Researcher: The binder covers an exposed strand edge and the neighbouring helix of an OmpA-like domain-containing protein from Romboutsia.

Target: MGKIINQSIASDSYIRIEGHTDSVPMKGYFYKSNWDLSVMRASNVAQILINQAGIKGDKVSATGYGEFRPKADNSTDKGKSLNRRVDILIMNSKFNEVENNKK

Starting minibinder: MDEIFELAFSISEVFAKLFKKKFKDKEATKFEIEEEGPFRTRYKVRPKKNGPWTLYVDVIGEGKYAFRISFDLDDDGVFDIIDFLKFRNKN

Folding the sequences together gives this model.
Amino acid sequence: MGKIINQSIASDSYIRIEGHTDSVPMKGYFYKSNWDLSVMRASNVAQILINQAGIKGDKVSATGYGEFRPKADNSTDKGKSLNRRVDILIMNSKFNEVENNKK
Amino acid sequence: MDEIFELAFSISEVFAKLFKKKFKDKEATKFEIEEEGPFRTRYKVRPKKNGPWTLYVDVIGEGKYAFRISFDLDDDGVFDIIDFLKFRNKN
Repeated sequence: MGKIINQSIASDSYIRIEGHTDSVPMKGYFYKSNWDLSVMRASNVAQILINQAGIKGDKVSATGYGEFRPKADNSTDKGKSLNRRVDILIMNSKFNEVENNKK
Repeated sequence: MDEIFELAFSISEVFAKLFKKKFKDKEATKFEIEEEGPFRTRYKVRPKKNGPWTLYVDVIGEGKYAFRISFDLDDDGVFDIIDFLKFRNKN
């Protein structure tokens, strides 16, 4: 199972992991900011992919966006819940230089 | 395109199995697959029986050659969900 995934990744795929938070400040928490939290979320997911799914690390990148890339309205509880997320973007090598499709 | 789609589902299954294995002794963990059309498949994980869904793995088609998998955290605001995904050192 992990070997099959590694073969596919090695051939022509690239993975970017994007961490996000809602707009609630990180007062009283271990992390100093939503930037730190978002990066940690992305890092933890990357480690899962590498250690548990057998994905090669040279095909993975992890990025945090803090609270500044919301996909929903931070003024509502539902919107904040949707913004507390990690996205995994899987791209073919033919797509690696084009970011024409996002949100 | 089949390769990227297969990879996206394989990644989603890894997370679903990880959550199920992690919480199997709690017996409350549920894993469900929810189809929302040709471009979206959602896997949901519920670590407590009758509790809220705490992780969504969305497999979303993006253009011709890309897929996006999103972890939609439940609105309970528990940072432990993120720590739940944390792994110890690997060296």

Modeller: Binder strand 4 pairs with the target strand around Val86 to Ile90, while binder helices 1 and 2 cover the hydrophobic surface alongside. All structures and binding effects here are predictions, not experimental findings. The reference is the best design so far.

Researcher: Binder Phe15 packs against target Val45, Ile48 and Leu49, and Asp83 grazes Met40. Is binding up, down or flat after Phe15→Tyr/Asp83→Glu?

Modeller: Predicted down, with no reliable pose. A hydroxyl may suit that greasy patch poorly.

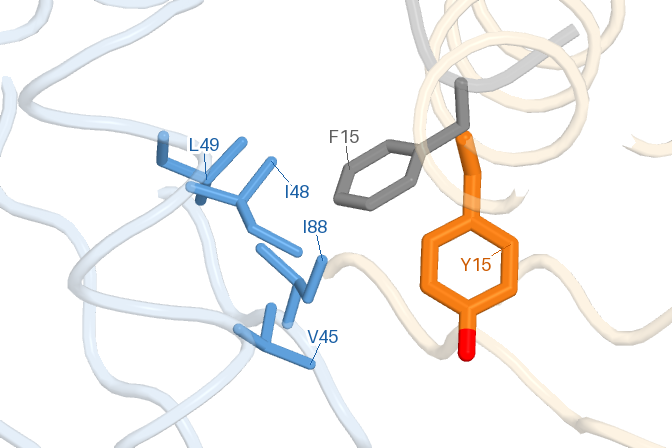
Phe15→Tyr beside target Val45, Ile48, Leu49 and Ile88, with the old side chain gray, the new orange and target residues blue. Each close-up shows one of several predicted models, with close polar atoms joined by dashes; the text counts only contacts that most of the models share.

Researcher: Binder Lys86 rests on target Asn44, and Asp76 has no steady partner. What is the net effect of Asp76→Lys/Lys86→Leu?

Modeller: A large predicted gain, making this the reference. Leu86 reaches target Asn44, Gln47 and Ile48, while Lys76 stays free. Better hydrophobic packing is a plausible cause, though neither mutation appears alone.

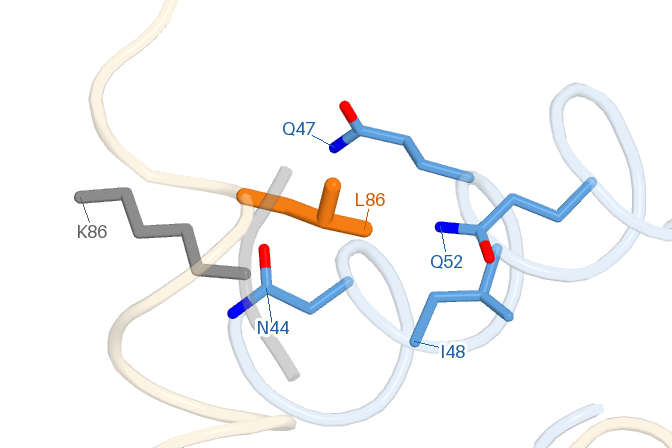
Lys86→Leu with target Asn44, Gln47 and Ile48.

Researcher: Binder Glu3 touches target Ile9, Ile69 pairs with Ile88 and packs on it and Ile90, and Asp74 brushes Arg84. Does Glu3→Gln/Ile69→Val/Asp74→Lys improve affinity?

Modeller: No, predicted affinity drops sharply, and the pose is uncertain. Valine may underfill the space between the target isoleucines.

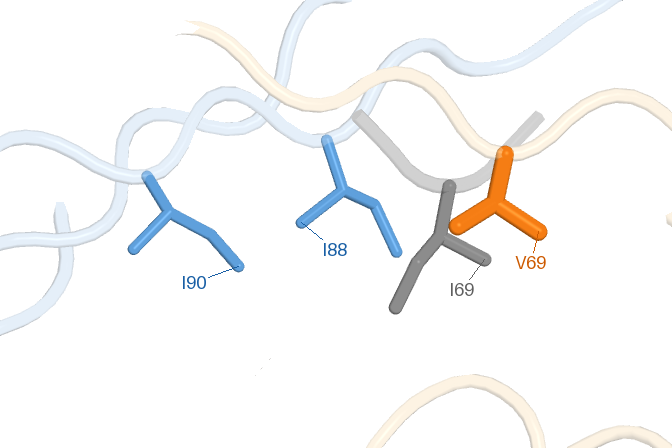
Ile69→Val with target Ile88 and Ile90.

Researcher: Binder Glu6 meets target Ile9, Lys64 grazes Asn92, and Ala66 contacts Met91. Would I regret ordering Glu6→Leu/Lys64→Val/Ala66→Ile?

Modeller: Probably; modelled binding gets much worse. Leu6 loses contact, Val64 meets target Met91 and Phe95, and Ile66 meets Asp87 and Leu89. Target Ile90 switches backbone partner from binder Phe67 to Tyr65, suggesting the strand slips out of register.

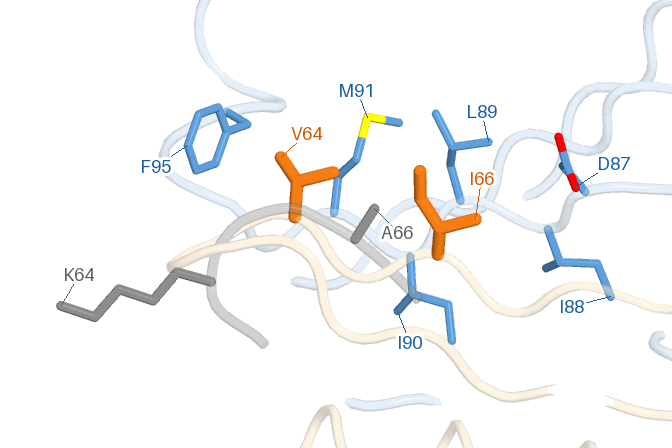
Ala66→Ile/Lys64→Val near target Asp87, Leu89, Met91 and Phe95, with the old binder laid onto the new pose.

Researcher: Binder Val14 skims target Ile48 and Ala53, and Lys90 is free. Does Val14→Ile/Lys90→Ser lose affinity?

Modeller: Yes, in the prediction. Ile14 packs on target Ile5 and Ala53, and Ser90 stays free, so the contacts don't explain the loss.

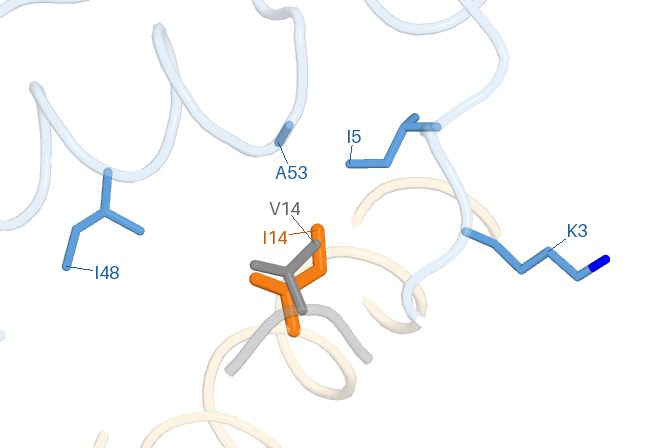
Val14→Ile with target Ile5, Ile48 and Ala53.

Researcher: Binder Leu7 lightly touches target Ile9, Ser13, Ile55 and Ile90. Ile11 packs against Leu49, Ile55 and Ile90, and Phe67 pairs with Ile90. Evaluate Leu7→Phe/Ile11→Val/Phe67→Tyr.

Modeller: It probably falls far below the reference, with no dependable pose. Reshaping helix 1's hydrophobic face may spoil the fit, but no single mutation can be blamed.

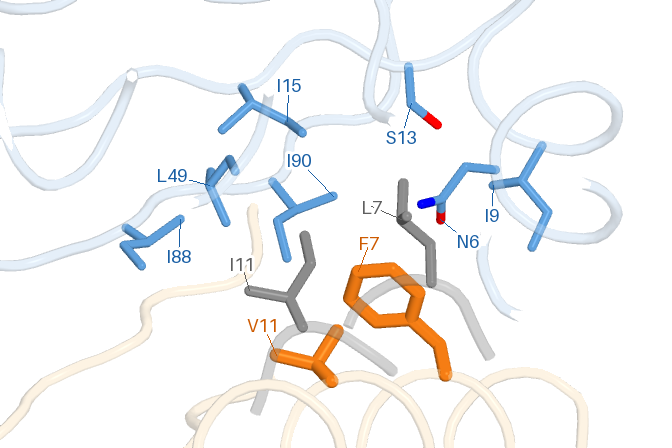
Leu7→Phe/Ile11→Val laid onto the earlier pose, near target Ile9, Leu49 and Ile90.

Researcher: Binder Ile4 contacts target Ile90 and Asn92, and Ser70 hydrogen-bonds to Asp87. Phe71 pairs with Val86 and packs on it, Val45 and Ile88. Which way does Ile4→Asn/Ser70→Thr/Phe71→Ile move binding?

Modeller: Up, as modelled, so this becomes the reference. Asn4 hydrogen-bonds to target Ser13, Thr70 keeps Asp87 and adds packing on Arg85, and Ile71 keeps the backbone pairing. Threonine and isoleucine are beta-branched and favor strands, which may help.

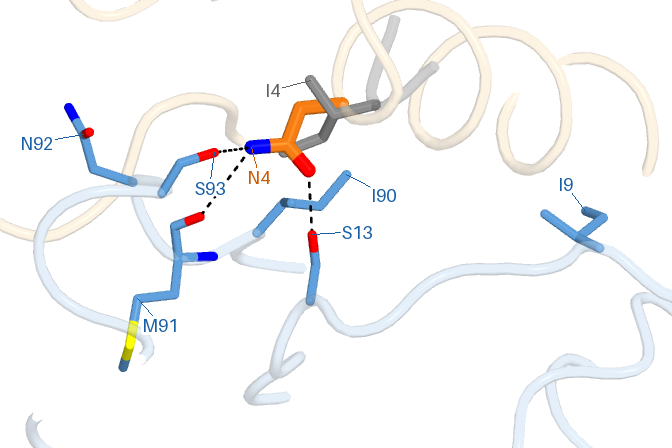
Ile4→Asn with target Ser13, Ile90 and Asn92.

Researcher: Binder Lys17 is free, Ile69 pairs with target Ile88, and Ile82 rests on Arg41. What is the net effect of Lys17→Ile/Ile69→Lys/Ile82→Gly?

Modeller: A large predicted loss, without a trustworthy pose. Lysine likely brings charge into hydrophobic surroundings, and glycine may loosen helix 2.

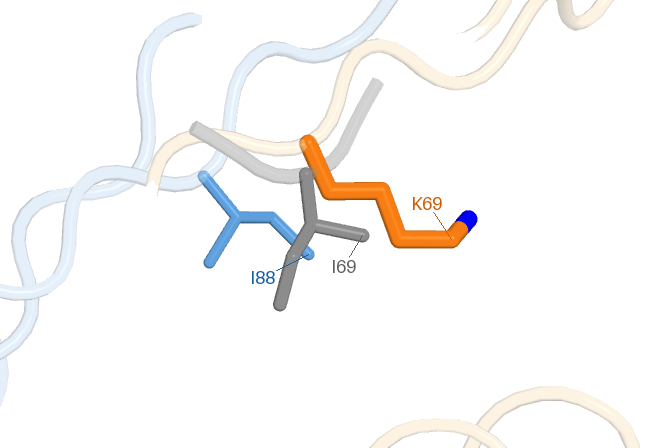
Ile69→Lys with target Ile88.

Researcher: Binder Ala66 grazes target Ile90 and Met91. Leu73 packs on Arg41, Arg84 and Arg85 and bonds to Arg84's backbone, and Ile82 touches Arg41. Does Ala66→Gly/Leu73→Ile/Ile82→Phe improve affinity?

Modeller: No, computed affinity falls steeply. The pose shifts, Gly66 only skims target Ile90, Ile73 barely reaches Arg84, and Phe82 sits against Asn44, Val45, Ile48 and Val86. The ring's new contacts apparently cannot replace the loop's grip.

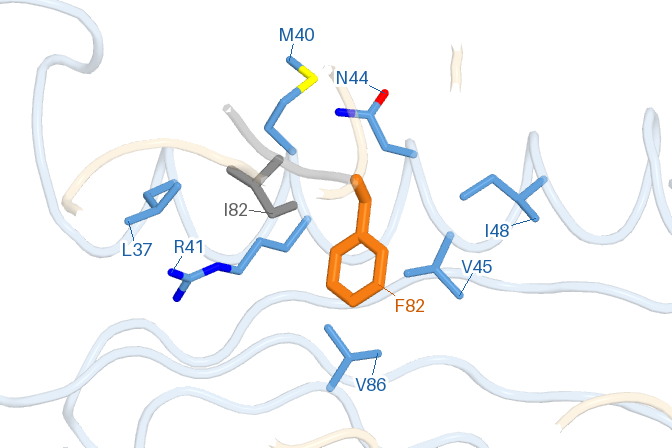
Ile82→Phe with target Arg41, Asn44, Val45, Ile48 and Val86.

Researcher: Binder Phe67 pairs with and packs on target Ile90, while Asp80 and Phe87 lack steady partners. Would I regret ordering Phe67→Tyr/Asp80→Lys/Phe87→Glu?

Modeller: No, predicted binding improves, and this is now the reference. Tyr67 keeps its contacts and Lys80 is free. Binder Glu87 and Phe84 meet target Phe30, and binder Asp83 hydrogen-bonds to Tyr31, so helix 2 may benefit from engaging that loop. Evidently Tyr67 can be accommodated, despite appearing in an earlier losing mutant.

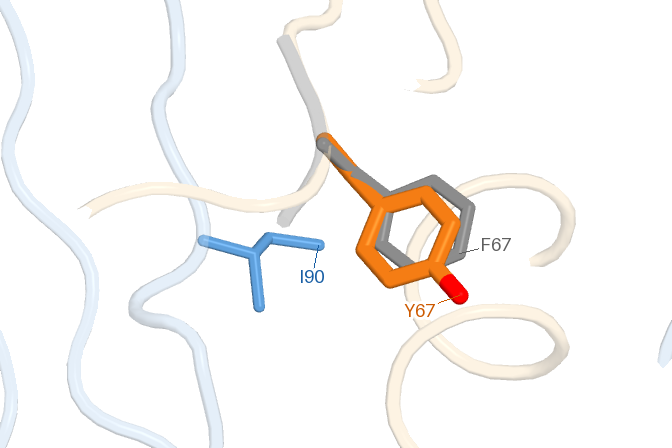
Phe67→Tyr with target Ile90.

Researcher: Binder Glu13 is free, and Thr70 touches target Arg85 and bonds to Asp87. Does Glu13→Lys/Thr70→Ser lose affinity?

Modeller: Yes, heavily, in the model. Lys13 stays free, and Ser70 keeps target Asp87 but loses Arg85. The pose shifts and binder Leu73 lets go of Arg41 and Arg84. Threonine's methyl may help seat this end of the strand.

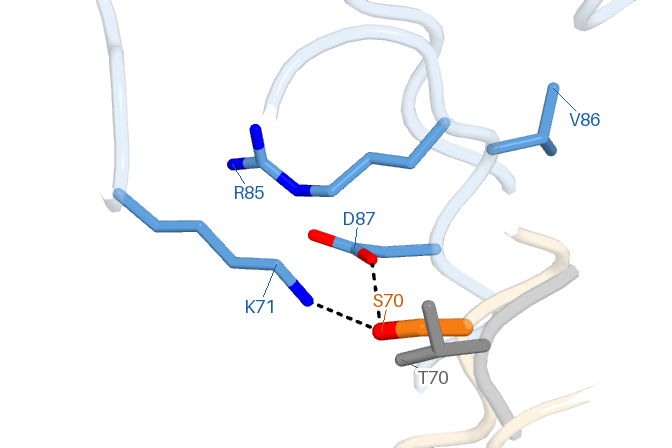
Thr70→Ser with target Arg85 and Asp87.

Researcher: Binder Leu73 lies against target Arg41, Arg84 and Arg85, and Phe79 has no steady contact. Evaluate Leu73→Asn/Phe79→Glu.

Modeller: It probably underperforms the reference by a wide margin. The pose moves, Asn73 only brushes target Ser81 and Arg84, and Glu79 finds no partner. Leucine's shape and greasiness seem to suit the arginines' aliphatic stems.

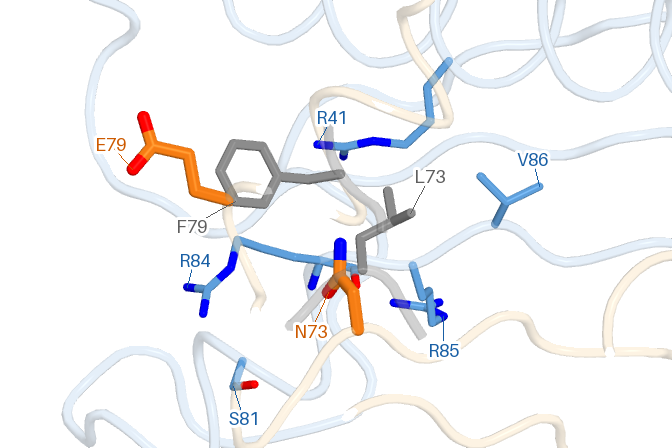
Leu73→Asn/Phe79→Glu with target Arg41, Ser81, Arg84 and Arg85.

Researcher: Binder Ile71 touches target Val45 and pairs with Val86, Leu73 holds those arginines, and Leu85 covers Ile48. Up, down or flat after Ile71→Leu/Leu73→Asn/Leu85→Val?

Modeller: Predicted far down. Leu71 adds packing on target Val86 and Ile88, but Asn73 again loses its hold and Val85 merely grazes Ile48 and Gln52. Those lost contacts probably outweigh any addition.

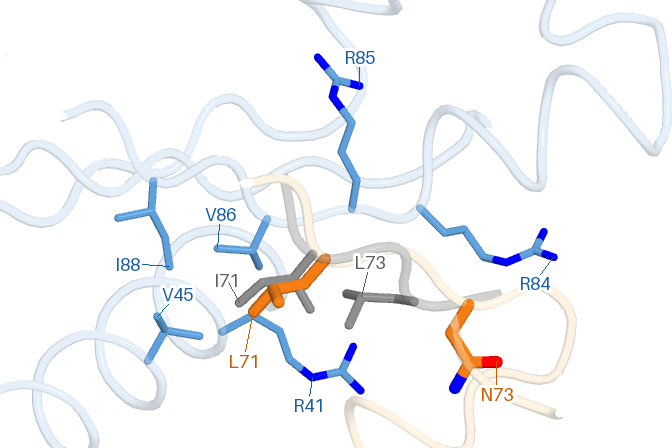
Ile71→Leu/Leu73→Asn with target Arg41, Val45, Arg84, Val86 and Ile88.

Researcher: Binder Thr70 contacts target Arg85 and Asp87, and Ile82 contacts Arg41, Asn44 and Val45. Asp83 touches Tyr31 and Met40 and forms a salt bridge with Arg41. What is the net effect of Thr70→Arg/Ile82→Gln/Asp83→Pro?

Modeller: A large computed loss, with the placement unresolved. Proline cannot form that salt bridge and may distort helix 2, while Arg70 could repel target Arg85.

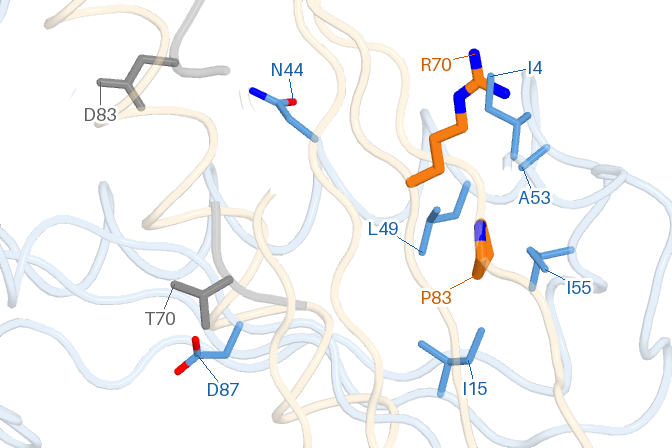
Asp83→Pro/Thr70→Arg laid onto the earlier pose, with target Asn44, Leu49 and Asp87.

Researcher: Binder Thr70 meets target Arg85 and Asp87, while Asp75 is free. Does Thr70→Ser/Asp75→Ala improve affinity?

Modeller: No, predicted affinity drops. Ala75 stays free, Ser70 again keeps target Asp87 without Arg85, and helix 2 loses contacts with Phe30 and Tyr31. The repeat suggests the methyl matters, without isolating it.

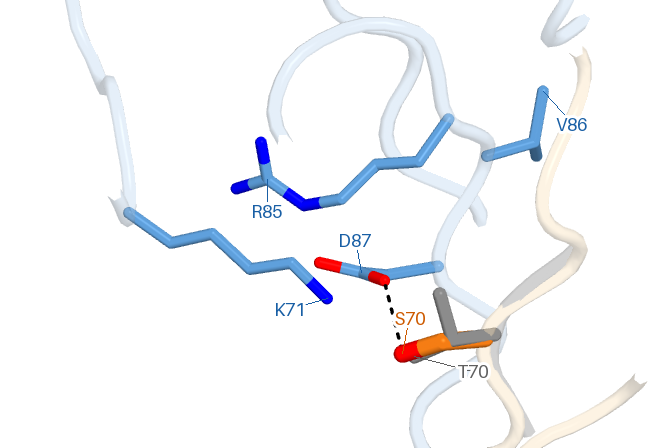
Thr70→Ser with target Arg85 and Asp87.

Researcher: Binder Phe5 is free, Ala8 skims target Ile90, and Phe15 packs against Val45, Ile48, Leu49 and Ile88. Would I regret ordering Phe5→Trp/Ala8→Gly/Phe15→Leu?

Modeller: Probably; predicted binding is much worse, and no convincing pose emerges. Leucine may underfill the patch, and glycine may weaken helix 1.

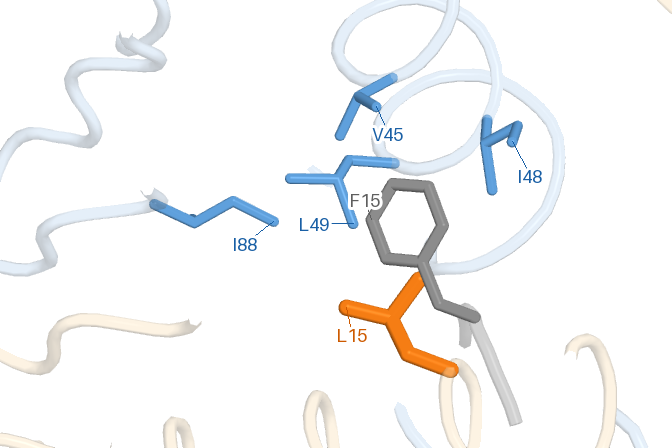
Phe15→Leu with target Val45, Ile48, Leu49 and Ile88.

Researcher: Binder Ile71 touches target Val45 and pairs with Val86, and Lys90 is free. Does Ile71→Leu/Lys90→Ser lose affinity?

Modeller: Yes, as modelled. Ser90 stays free and Leu71 again adds packing on target Val86 and Ile88, but binder Asp83 loses contacts with Tyr31 and Arg41. Leucine may nudge helix 2, although Ser90 also appeared in an earlier loss.

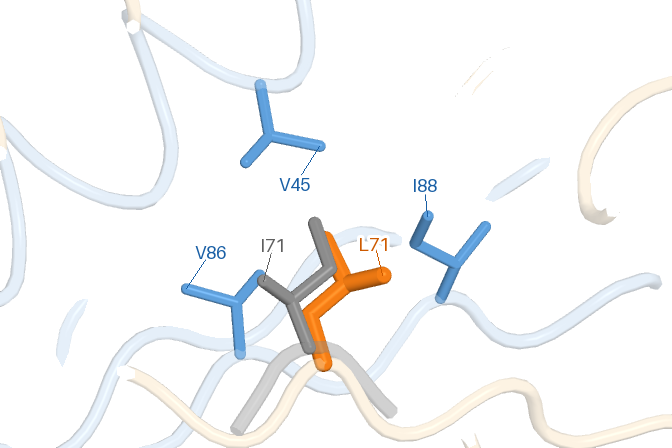
Ile71→Leu with target Val45, Val86 and Ile88.

Researcher: Which design is best overall?

Modeller: The one combining Asp76→Lys/Lys86→Leu, Ile4→Asn/Ser70→Thr/Phe71→Ile and Phe67→Tyr/Asp80→Lys/Phe87→Glu. It is predicted to bind far better than the start, with a confidently modelled interface.

Final sequence: MDENFELAFSISEVFAKLFKKKFKDKEATKFEIEEEGPFRTRYKVRPKKNGPWTLYVDVIGEGKYAYRITIDLDDKGVFKIIDFLLERNKN

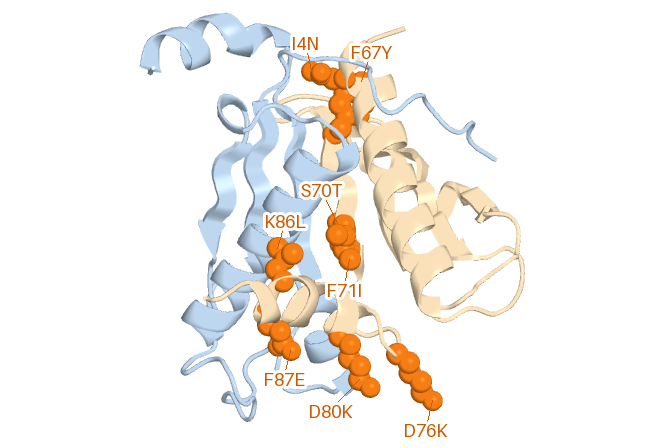
The final complex, with the target pale blue, the binder pale orange and side chains that differ from the start as orange spheres.

Researcher: What does this target want from a binder?

Modeller: Mutations came in groups, so individual preferences are inferences. The predictions favor a strand paired with target Val86, Ile88 and Ile90, carrying an aromatic at binder position 67 and beta-branched Ile69, Thr70 and Ile71. Binder Leu73 suits the arginine stems beyond it.

Binder Ile11 and Phe15 should supply hydrophobic cover around target Leu49 and Ile88, with polar Asn4 reaching Ser13. On helix 2, the predictions favor Ile82, Leu85 and Leu86 against the target helix, acidic Asp83 at target Arg41, and contact with the Phe30 and Tyr31 loop.

They disfavor polar or smaller side chains in the hydrophobic core, glycine or proline in the helices, and extra bulk that buys local contacts while displacing the strand or helix 2.